# Fitting a nanobody to a mosquito cystatin, one replacement at a time

The target is cystatin from Aedini, the tribe of mosquitoes that includes Aedes.

Target sequence: MDGQPITGGVHPTENLNAEHHDFIKAALNETGTHAGRKYKVLRSSQQVVAGMKYTFYIVFEDDESGQEYKITAWSRPWLQDKGEALKLTFDKHEPK

Starting nanobody: QVQLAESGGGLVQAGGSLRLSCAASGRTSSLYFMGWFRQAPGKERDFVAGIVVNNGNTYYADSVKGRFTITRDNYKNTLYLQMDSLKPEDTAVYYCKGLVPLRSWVNLKNVWGQGTLVTVSS

This is the structural model for those sequences.
Amino acid sequence: MDGQPITGGVHPTENLNAEHHDFIKAALNETGTHAGRKYKVLRSSQQVVAGMKYTFYIVFEDDESGQEYKITAWSRPWLQDKGEALKLTFDKHEPK
Amino acid sequence: QVQLAESGGGLVQAGGSLRLSCAASGRTSSLYFMGWFRQAPGKERDFVAGIVVNNGNTYYADSVKGRFTITRDNYKNTLYLQMDSLKPEDTAVYYCKGLVPLRSWVNLKNVWGQGTLVTVSS
């Protein structure tokens, strides 16, 4: 009836595309210190919520330590006119 | 390079139904998002409903959930808004909007139609 997909759990992102990499690059650009660094995505997931929320775990290719970082991107395109279409986070990821 | 044309507006009694159409032409393969916004007199243009083109996910403003249904015909590049159980507060000019990436998927350009008037009388 509404045409909406079933909202639910977190799903692995199958194949990364240019959109996913643009989200990652935008998050790195917002840091100011990691803009333009080469990275490798170790794993990623996505969840249908109010919009789409993506989670990427990356490492930088020039960092021998293998330090993981967590990037989230929350895409709500209808909020473009309010400047809220994409909300990005970038954090170190410390496995437990 | 994408053009949007709305149709289907008109005068309808409260409780009635209308179906709006938005035909997209030009470089339609570049559309990332299509949606409906509305502007009542003296008010800002508010989101009504939208669809992300590549995955088909739909989104609705709370004020229209359960009454309005958005669909898209991928072959015709036409967006539809079925409006049921219409109320006088739904009276507005309804605009079709498209979002097109400029250089990346994080920099989006607005494309607007000309608008179609919906008047719901009590």
């Amino acid at each position: 009836m509404d045409g909406q997909p079933i909202t639910g759990g977190v799903h692995p992102t199958e194949n990364l595309n240019a959109e996913h990499h643009d989200f990652i690059k935008a998050a790195l650009n917002e840091t100011g210190t990691h803009a333009g660094r080469k990275y490798k995505v170790l794993r990623s997931s996505q969840q249908v919520v109010a919009g789409m929320k993506y989670t990427f775990y990356i490492v930088f290719e020039d960092d021998e330590s293998g330090q993981e970082y967590k990037i989230t991107a929350w895409s709500r395109p209808w909020l473009q006119d309010k400047g809220e279409a994409l909300k990005l986070t970038f954090d170190k990821h410390e496995p437990k | 390079q994408v053009q949007l044309a709305e149709s289907g507006g008109g005068l309808v009694q409260a409780g009635g139904s209308l179906r709006l159409s938005c035909a997209a032409s030009g470089r339609t393969s570049s559309l990332y998002f299509m949606g409906w916004f509305r502007q009542a007199p003296g008010k800002e243009r508010d989101f009504v409903a939208g669809i992300v083109v590549n995955n088909g996910n739909t989104y609705y403003a709370d004020s229209v959930k359960g009454r309005f249904t958005i669909t898209r015909d991928n072959y015709k590049n036409t967006l539809y808004l079925q409006m049921d159980s219409l109320k006088p507060e739904d009276t507005a000019v309804y605009y079709c909007k498209g979002l097109v990436p400029l250089r990346s998927w994080v920099n989006l350009k607005n494309v607007w139609g000309q608008g179609t008037l919906v008047t719901v009388s009590s």

Every structure and every outcome here is computed, so "better" and "worse" describe predicted interfaces, not measured affinities.

## CDR1 and CDR3 around target Trp78 and Gln80

The first design makes two replacements in the starting nanobody, Phe33 to Trp in CDR1 and Leu108 to Ile in CDR3. It scores far below the starting design, which remains the running best. In the starting design, Phe33 lies against Pro77 and Trp78 in a target loop, while the backbone of Leu108 hydrogen-bonds to Gln80, at the start of a short target helix. With both residues changed, the model cannot place either one with confidence. That leaves no new contacts to explain the drop, and the pair cannot show which replacement matters more.

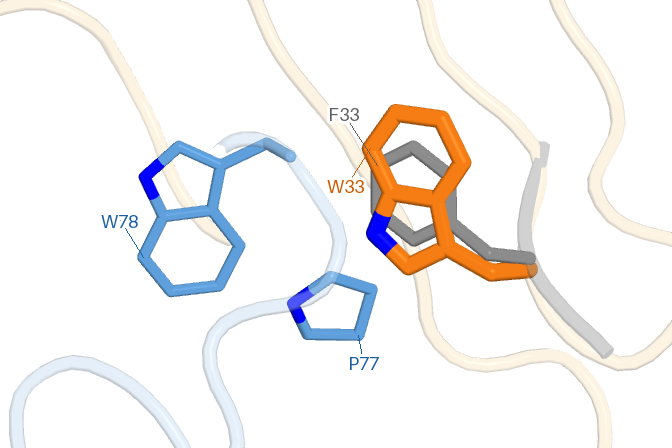
Close-up of Phe33 to Trp, laid onto the earlier design's pose, with the old side chain in gray, the new one in orange and target residues Pro77 and Trp78 in blue. The close-ups each come from a single predicted structure, whose polar contacts are dashed; the text follows the consensus of the predictions, so the two can differ.

The next design replaces two CDR3 residues, Leu99 to Trp and Leu108 to Phe. It is much less likely to bind than the running best, by the model, and is not carried forward. Leu99 normally sits against Pro77 and Gln80 of the target, close to where Leu108 makes its backbone hydrogen bond. Both new side chains are larger and aromatic, and neither gets a reliable position. Crowding is a possible reason, though the contacts cannot confirm it or divide the blame.

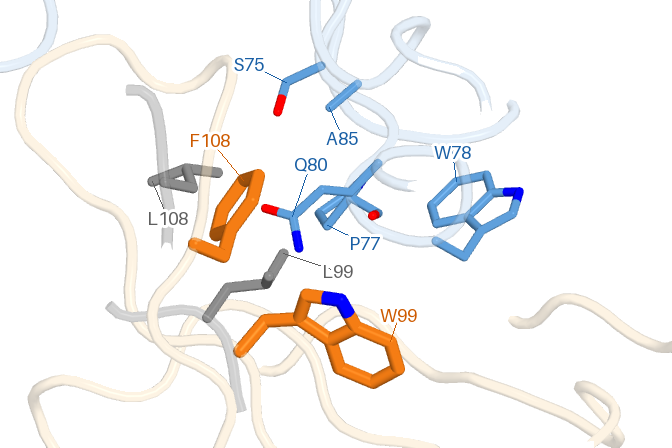
Close-up of Leu99 to Trp and Leu108 to Phe, with target residues Ser75, Pro77, Trp78, Gln80 and Ala85.

## CDR3 position 105 on the target's long helix

Here a single replacement, Trp105 to Phe, outperforms the running best in silico and becomes the new one. Trp105 lies along one face of a target helix, against Ala18, Glu19 and Asp22, and its backbone hydrogen-bonds to Asp22. Phe105 keeps all of these contacts. Elsewhere, binder Tyr32 loses a hydrogen bond to target Ser75, so the gain does not come from a longer list of contacts. One inference is that this surface needs an aromatic ring but not the full bulk of Trp.

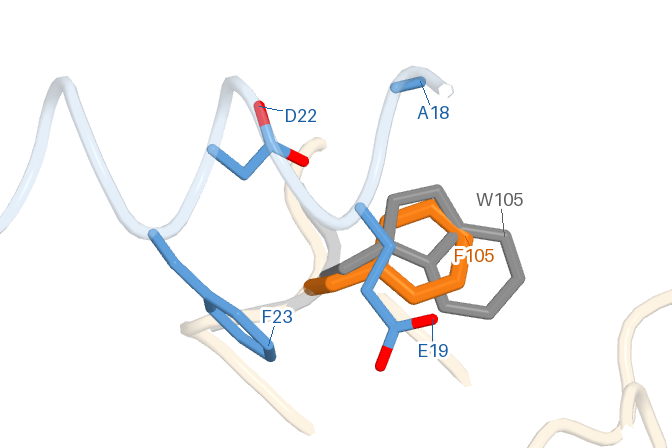
Close-up of Trp105 to Phe, with target residues Ala18, Glu19, Asp22 and Phe23.

## Target Trp78 again, and neighboring Asp81

With Phe105 in place, Phe33 to Trp is tried alone. The modelled interface deteriorates, and the running best stays as it is. Trp33 still rests against Pro77 and Trp78, as Phe33 did. What disappears is a contact next door, where the binder's framework residue Phe37 had been touching Trp78. The larger ring may disturb the way the neighboring aromatic residues share this target side chain.

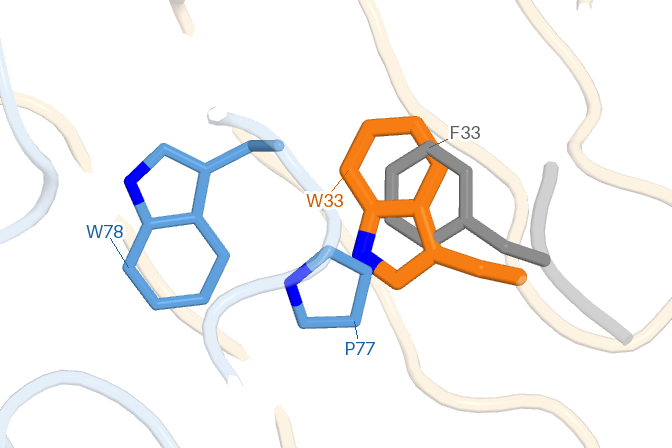
Close-up of Phe33 to Trp, with target residues Pro77 and Trp78.

Near the end of CDR3, Asn110 to Leu gives a design that scores below the running best, and it is set aside. Asn110 hydrogen-bonds to Asp81, a charged residue on the target's short helix. Leu110 cannot make that bond and leans on neighboring Gln80 instead. Putting a greasy side chain beside a charged one is a likely reason for the weaker prediction.

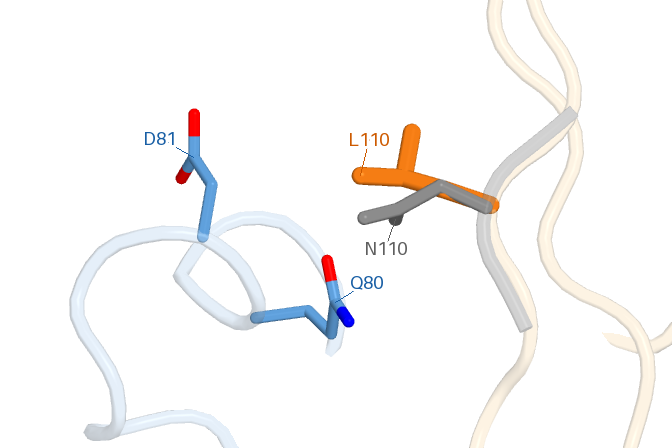
Close-up of Asn110 to Leu, with target residues Gln80 and Asp81.

## CDR1 position 32, between target Glu19 and Pro77

The next design combines Tyr32 to Arg in CDR1 with Tyr59 to Gly in CDR2. It falls far short of the running best in silico, which is kept. Tyr32 hydrogen-bonds to Glu19 on the long helix and also rests against Glu19 and Pro77. Tyr59 hydrogen-bonds to the backbone of Gly51 and covers Gly51 and Trp78. After the change, neither residue has a trustworthy position. Glycine has no side chain with which to replace Tyr59's contacts, but the effect of Arg32 cannot be separated from that loss.

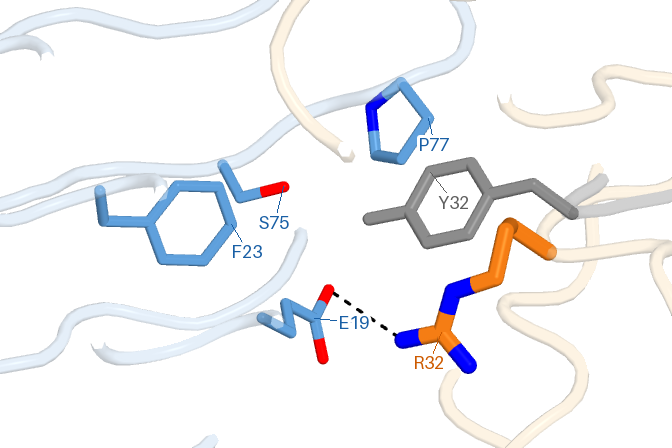
Close-up of Tyr32 to Arg, with target residues Glu19, Phe23, Ser75 and Pro77.

Tyr32 to Phe, on its own, is a much smaller change, removing only the hydroxyl group. The modelled interaction gets weaker, and Tyr32 stays. Phe32 keeps its place against Glu19 and Pro77 but loses the hydrogen bond to Glu19. Since the ring contacts survive, the missing polar group is the most likely cause.

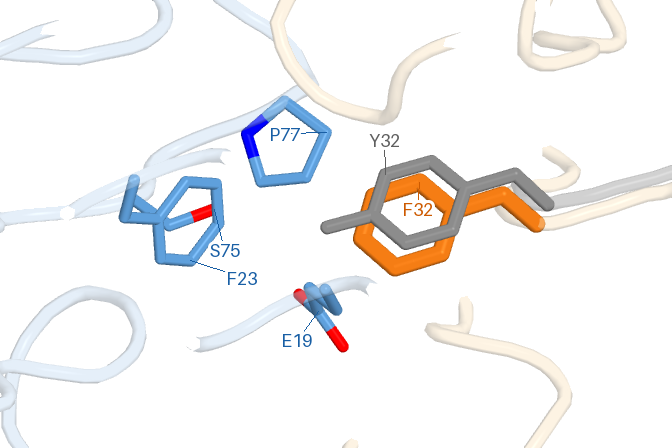
Close-up of Tyr32 to Phe, with target residues Glu19, Phe23, Ser75 and Pro77.

Tyr32 to Pro, again a single replacement, is much less likely to bind than the running best, by the model, and is dropped. Proline has neither the aromatic ring nor the hydroxyl that Tyr32 uses, and it also stiffens the backbone. The model finds no dependable position for it, so which of these differences weighs most is unclear.

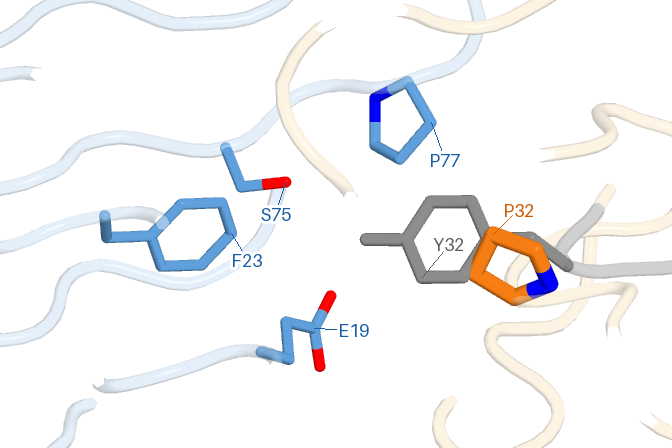
Close-up of Tyr32 to Pro, with target residues Glu19, Phe23, Ser75 and Pro77.

Another design pairs Tyr32 to Phe with Ser104 to Arg in CDR3. It ranks far below the running best in the predictions, so neither replacement is carried forward. Phe32 alone caused a smaller drop from the same running best, which suggests that Arg104 adds to the harm. The contacts do not say why: Ser104 sits beside Asp22, where a positive charge might have seemed welcome, yet neither new residue is placed reliably.

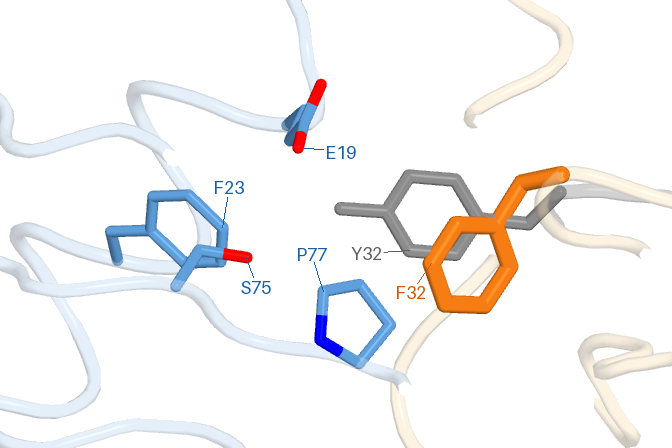
Close-up of Tyr32 to Phe, laid onto the earlier design's pose, with target residues Glu19, Phe23, Ser75 and Pro77.

## CDR3 positions 105 and 106 on the long helix

Two neighbors change together here, Phe105 to Tyr and Val106 to Ala. The modelled interface improves, and this design becomes the running best. Tyr105 keeps the contacts with Ala18, Glu19 and Asp22, along with the backbone hydrogen bond to Asp22. Val106 had been pressed against Asp22, Phe23, Ala26 and Leu86, whereas the smaller Ala106 meets them only lightly. Asn110 also gains a hydrogen bond to Gln80. Tyr105 offers a polar group near a partly charged helix surface, which may help, but the two replacements are not tested separately.

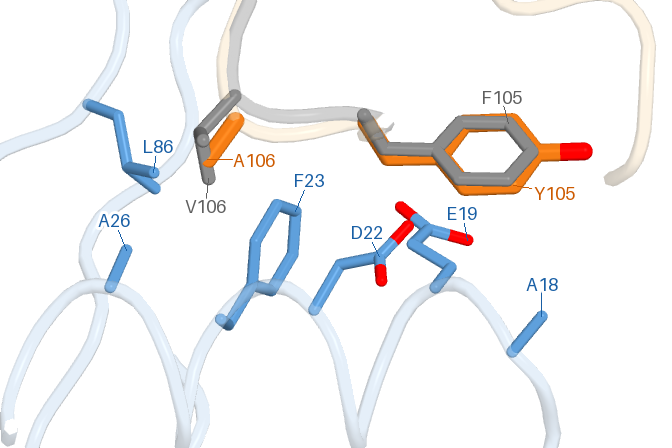
Close-up of Phe105 to Tyr and Val106 to Ala, with target residues Ala18, Glu19, Asp22, Phe23, Ala26 and Leu86.

Tyr32 to Glu is then combined with Leu108 to Phe. This design scores far below the running best, which does not change. Glu32 would put a negative charge close to the target's own Glu19, so repulsion is a reasonable suspicion. Neither residue is confidently placed, however, and Phe108 may share the blame.

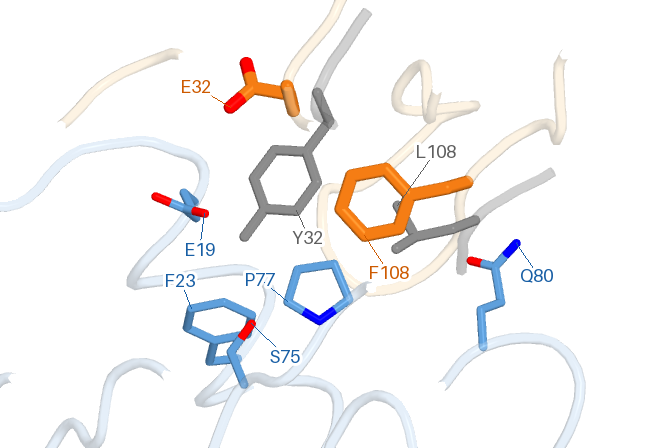
Close-up of Tyr32 to Glu and Leu108 to Phe, with target residues Glu19, Phe23, Ser75, Pro77 and Gln80.

## CDR2 along the target's strand and loop

In CDR2, Asn55 to Gln leaves the predicted score about level with the running best, and it is not adopted. Asn55 has only a slight contact with Met52 on a target strand. The longer Gln55 reaches Tyr54 and forms a hydrogen bond there. In the model, this extra bond brings no visible benefit, and the contacts do not explain why.

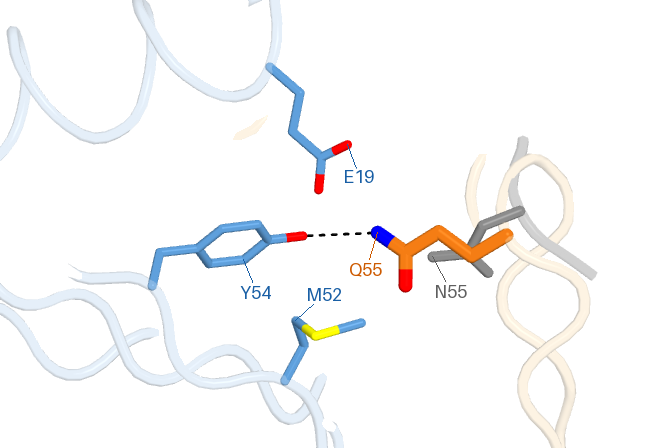
Close-up of Asn55 to Gln, with target residues Glu19, Met52 and Tyr54.

Tyr32 to Gly and Tyr59 to Leu come next, as a pair. The modelled interaction becomes much weaker, and both tyrosines remain. Gly32 has no side chain to meet Glu19 and Pro77, while Leu59 has no polar group to bond with the backbone of Gly51. Those losses fit the result, although the model is unsure of both positions and the pair cannot be untangled.

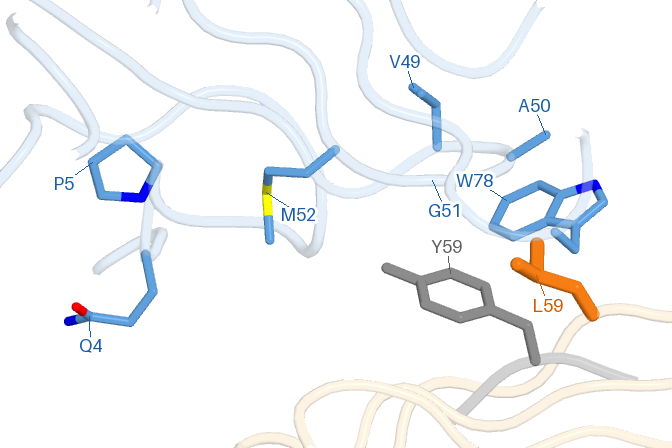
Close-up of Tyr59 to Leu, with target residues Gln4, Pro5, Val49, Ala50, Gly51, Met52 and Trp78.

## Small side chains in CDR3, and position 59

Ser104 to Gly and Ala106 to Ser make a subtle pair. Together they underperform the running best in silico, so Ser104 and Ala106 stay. Both new residues keep the same light contacts as before, position 104 with Asp22 and position 106 with Asp22, Phe23, Ala26 and Leu86. The visible difference is elsewhere, as Asn110 loses its hydrogen bond to Gln80. A polar Ser106 may suit the mostly nonpolar surroundings less well than Ala, but Gly104 could equally be responsible.

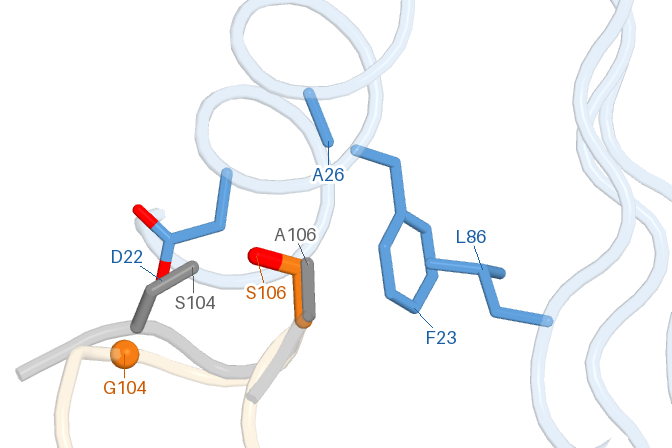
Close-up of Ala106 to Ser and Ser104 to Gly, with target residues Asp22, Phe23, Ala26 and Leu86.

The following design joins Tyr59 to Asp in CDR2 with Asn110 to Ser in CDR3. It outperforms the running best in silico and takes its place. Asp59 keeps the hydrogen bond to the backbone of Gly51 and the contact with Trp78, but no longer covers Gly51. Ser110 gives up the hydrogen bonds to Gln80 and Asp81, leaving only light contact. Meanwhile, binder Lys97, already in a salt bridge with Asp81, gains a hydrogen bond to Gln80. That new bond may offset the loss at position 110, but credit for the gain belongs to the pair.

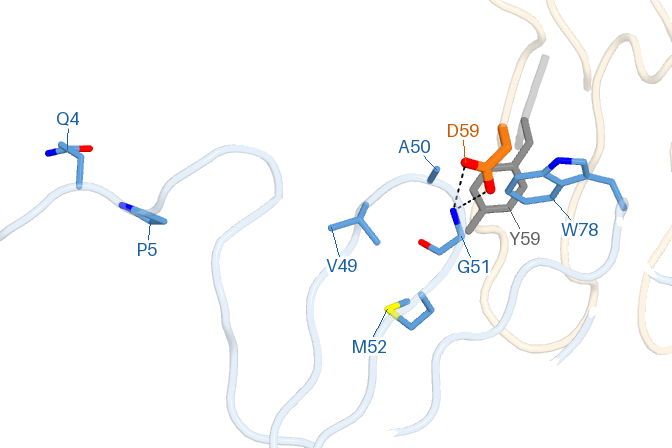
Close-up of Tyr59 to Asp, with target residues Gln4, Pro5, Val49, Ala50, Gly51, Met52 and Trp78.

Lys109 to Gly produces a design that the model rates about the same as the running best, and Lys109 is retained. Both residues make only slight contact with Gln80, so little is lost along with the long charged side chain. Asp59 also picks up a contact with Ala50, without a noticeable gain in the prediction.

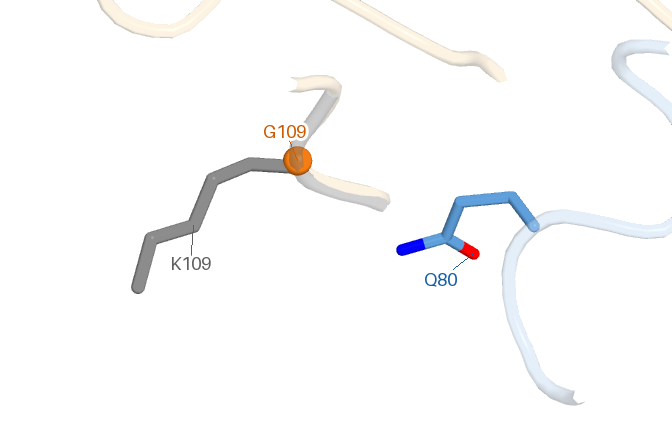
Close-up of Lys109 to Gly, with target residue Gln80.

Ala106 to Met places a long, flexible side chain against the helix. The design ranks far below the running best in the predictions, and Ala106 remains. Met106 actually makes fuller contact with Asp22, Phe23, Ala26 and Leu86, and two contacts appear elsewhere, from Val52 to Pro77 and from Ser110 to Gln80. But Asp59 loses its hydrogen bond to Gly51, and Leu99 loses its contact with Gln80. The larger side chain may fill its own site at the expense of the rest of the interface.

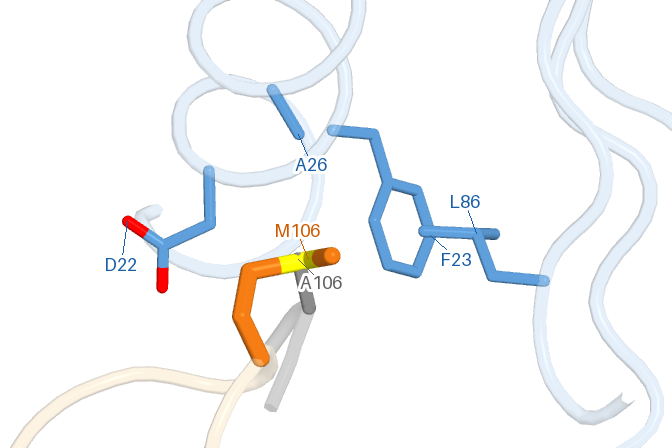
Close-up of Ala106 to Met, with target residues Asp22, Phe23, Ala26 and Leu86.

Asp59 to Asn is paired with Tyr105 to Leu. The modelled interface deteriorates, and neither replacement is kept. Asn59 preserves both of its predecessor's contacts, with Gly51 and Trp78. Leu105 shifts to Glu19, Asp22 and Phe23, losing Ala18 and the backbone hydrogen bond to Asp22. Tyr32 regains a hydrogen bond to Ser75, which does not make up the difference. The loss of the aromatic ring at position 105 is the likelier cause, but losing the charge at position 59 may also count.

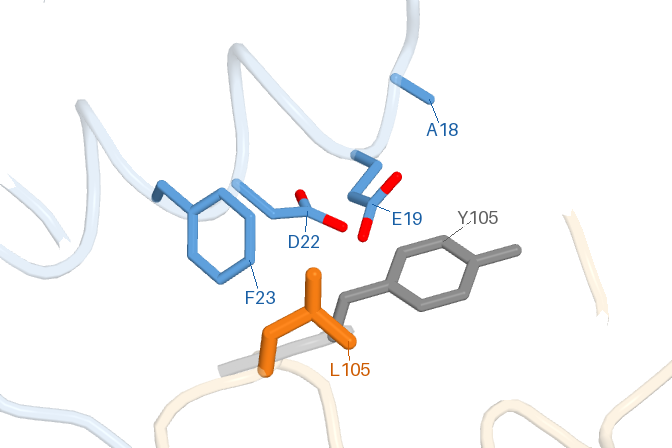
Close-up of Tyr105 to Leu, with target residues Ala18, Glu19, Asp22 and Phe23.

## CDR1 and CDR2 beside target Pro77

Tyr32 to Leu is tried together with Val52 to His in CDR2. By the model, this design is much less likely to bind than the running best, which again stands. Leu32 holds no steady contact with the target, so the hydrogen bond to Glu19 and the cover over Pro77 both go. His52 does settle against Pro77, where Val52 had made only light contact. That gain does not rescue the design, and the loss at position 32 offers a plausible reason.

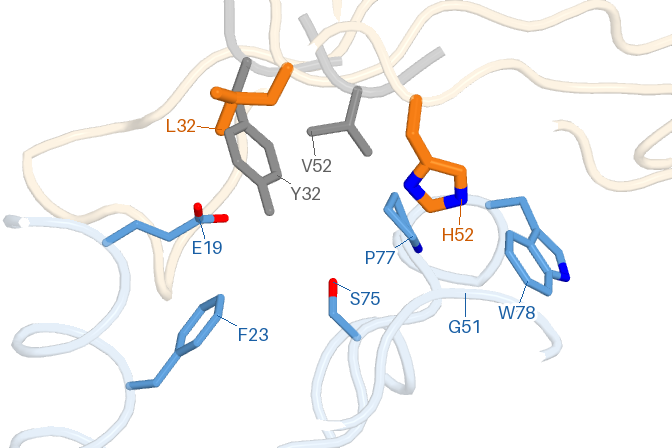
Close-up of Tyr32 to Leu and Val52 to His, with target residues Glu19, Phe23, Gly51, Ser75, Pro77 and Trp78.

The overall best is therefore the design carrying Asp59 and Ser110 together with Tyr105 and Ala106. It differs from the starting nanobody at those four positions and is predicted to be far better.

Final nanobody: QVQLAESGGGLVQAGGSLRLSCAASGRTSSLYFMGWFRQAPGKERDFVAGIVVNNGNTDYADSVKGRFTITRDNYKNTLYLQMDSLKPEDTAVYYCKGLVPLRSYANLKSVWGQGTLVTVSS

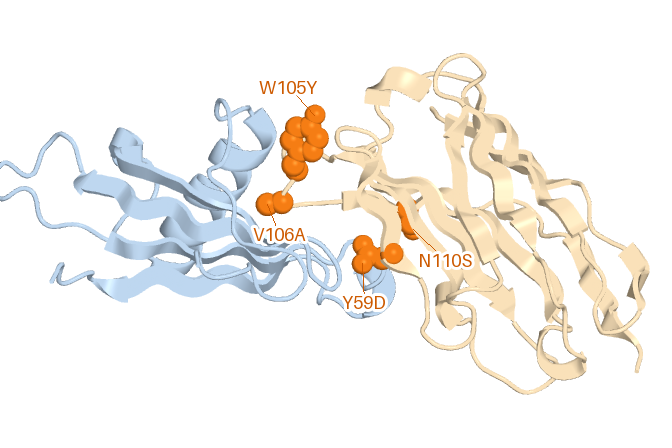
The whole final complex, with the target in pale blue, the binder in pale orange and the side chains that differ from the start shown as orange spheres.

## What this target wants from a binder

The predictions favor Tyr at position 32, where a ring rests against Glu19 and Pro77 and a hydroxyl group allows a hydrogen bond to Glu19. Phe, which keeps only the ring, is predicted to be weaker, and Pro much weaker. Arg, Glu, Gly and Leu also did badly, though always alongside a second replacement.

Position 105 calls for an aromatic side chain against Ala18, Glu19 and Asp22. Phe scores above Trp, and Tyr does well in combination. Next to it, position 106 favors something small: Ala belongs to a winning pair, while the larger Met is strongly disfavored despite touching more of the target.

Around Trp78, Phe33 is preferred to Trp. Position 59 needs a side chain able to hydrogen-bond to the backbone of Gly51. Asp is the favored choice so far, but it was never tested alone, and Asn makes the same contacts in a weaker pair.

At the short helix, the final design uses Lys97 to engage Asp81 and Gln80. Position 110 seems better left polar than greasy. Leu99 and Leu108 are best kept, since every design that changed them fell far behind, though never through a single replacement.

The broader caution is against adding bulk or counting contacts for their own sake. In these predictions, several replacements gained a contact without improving the design.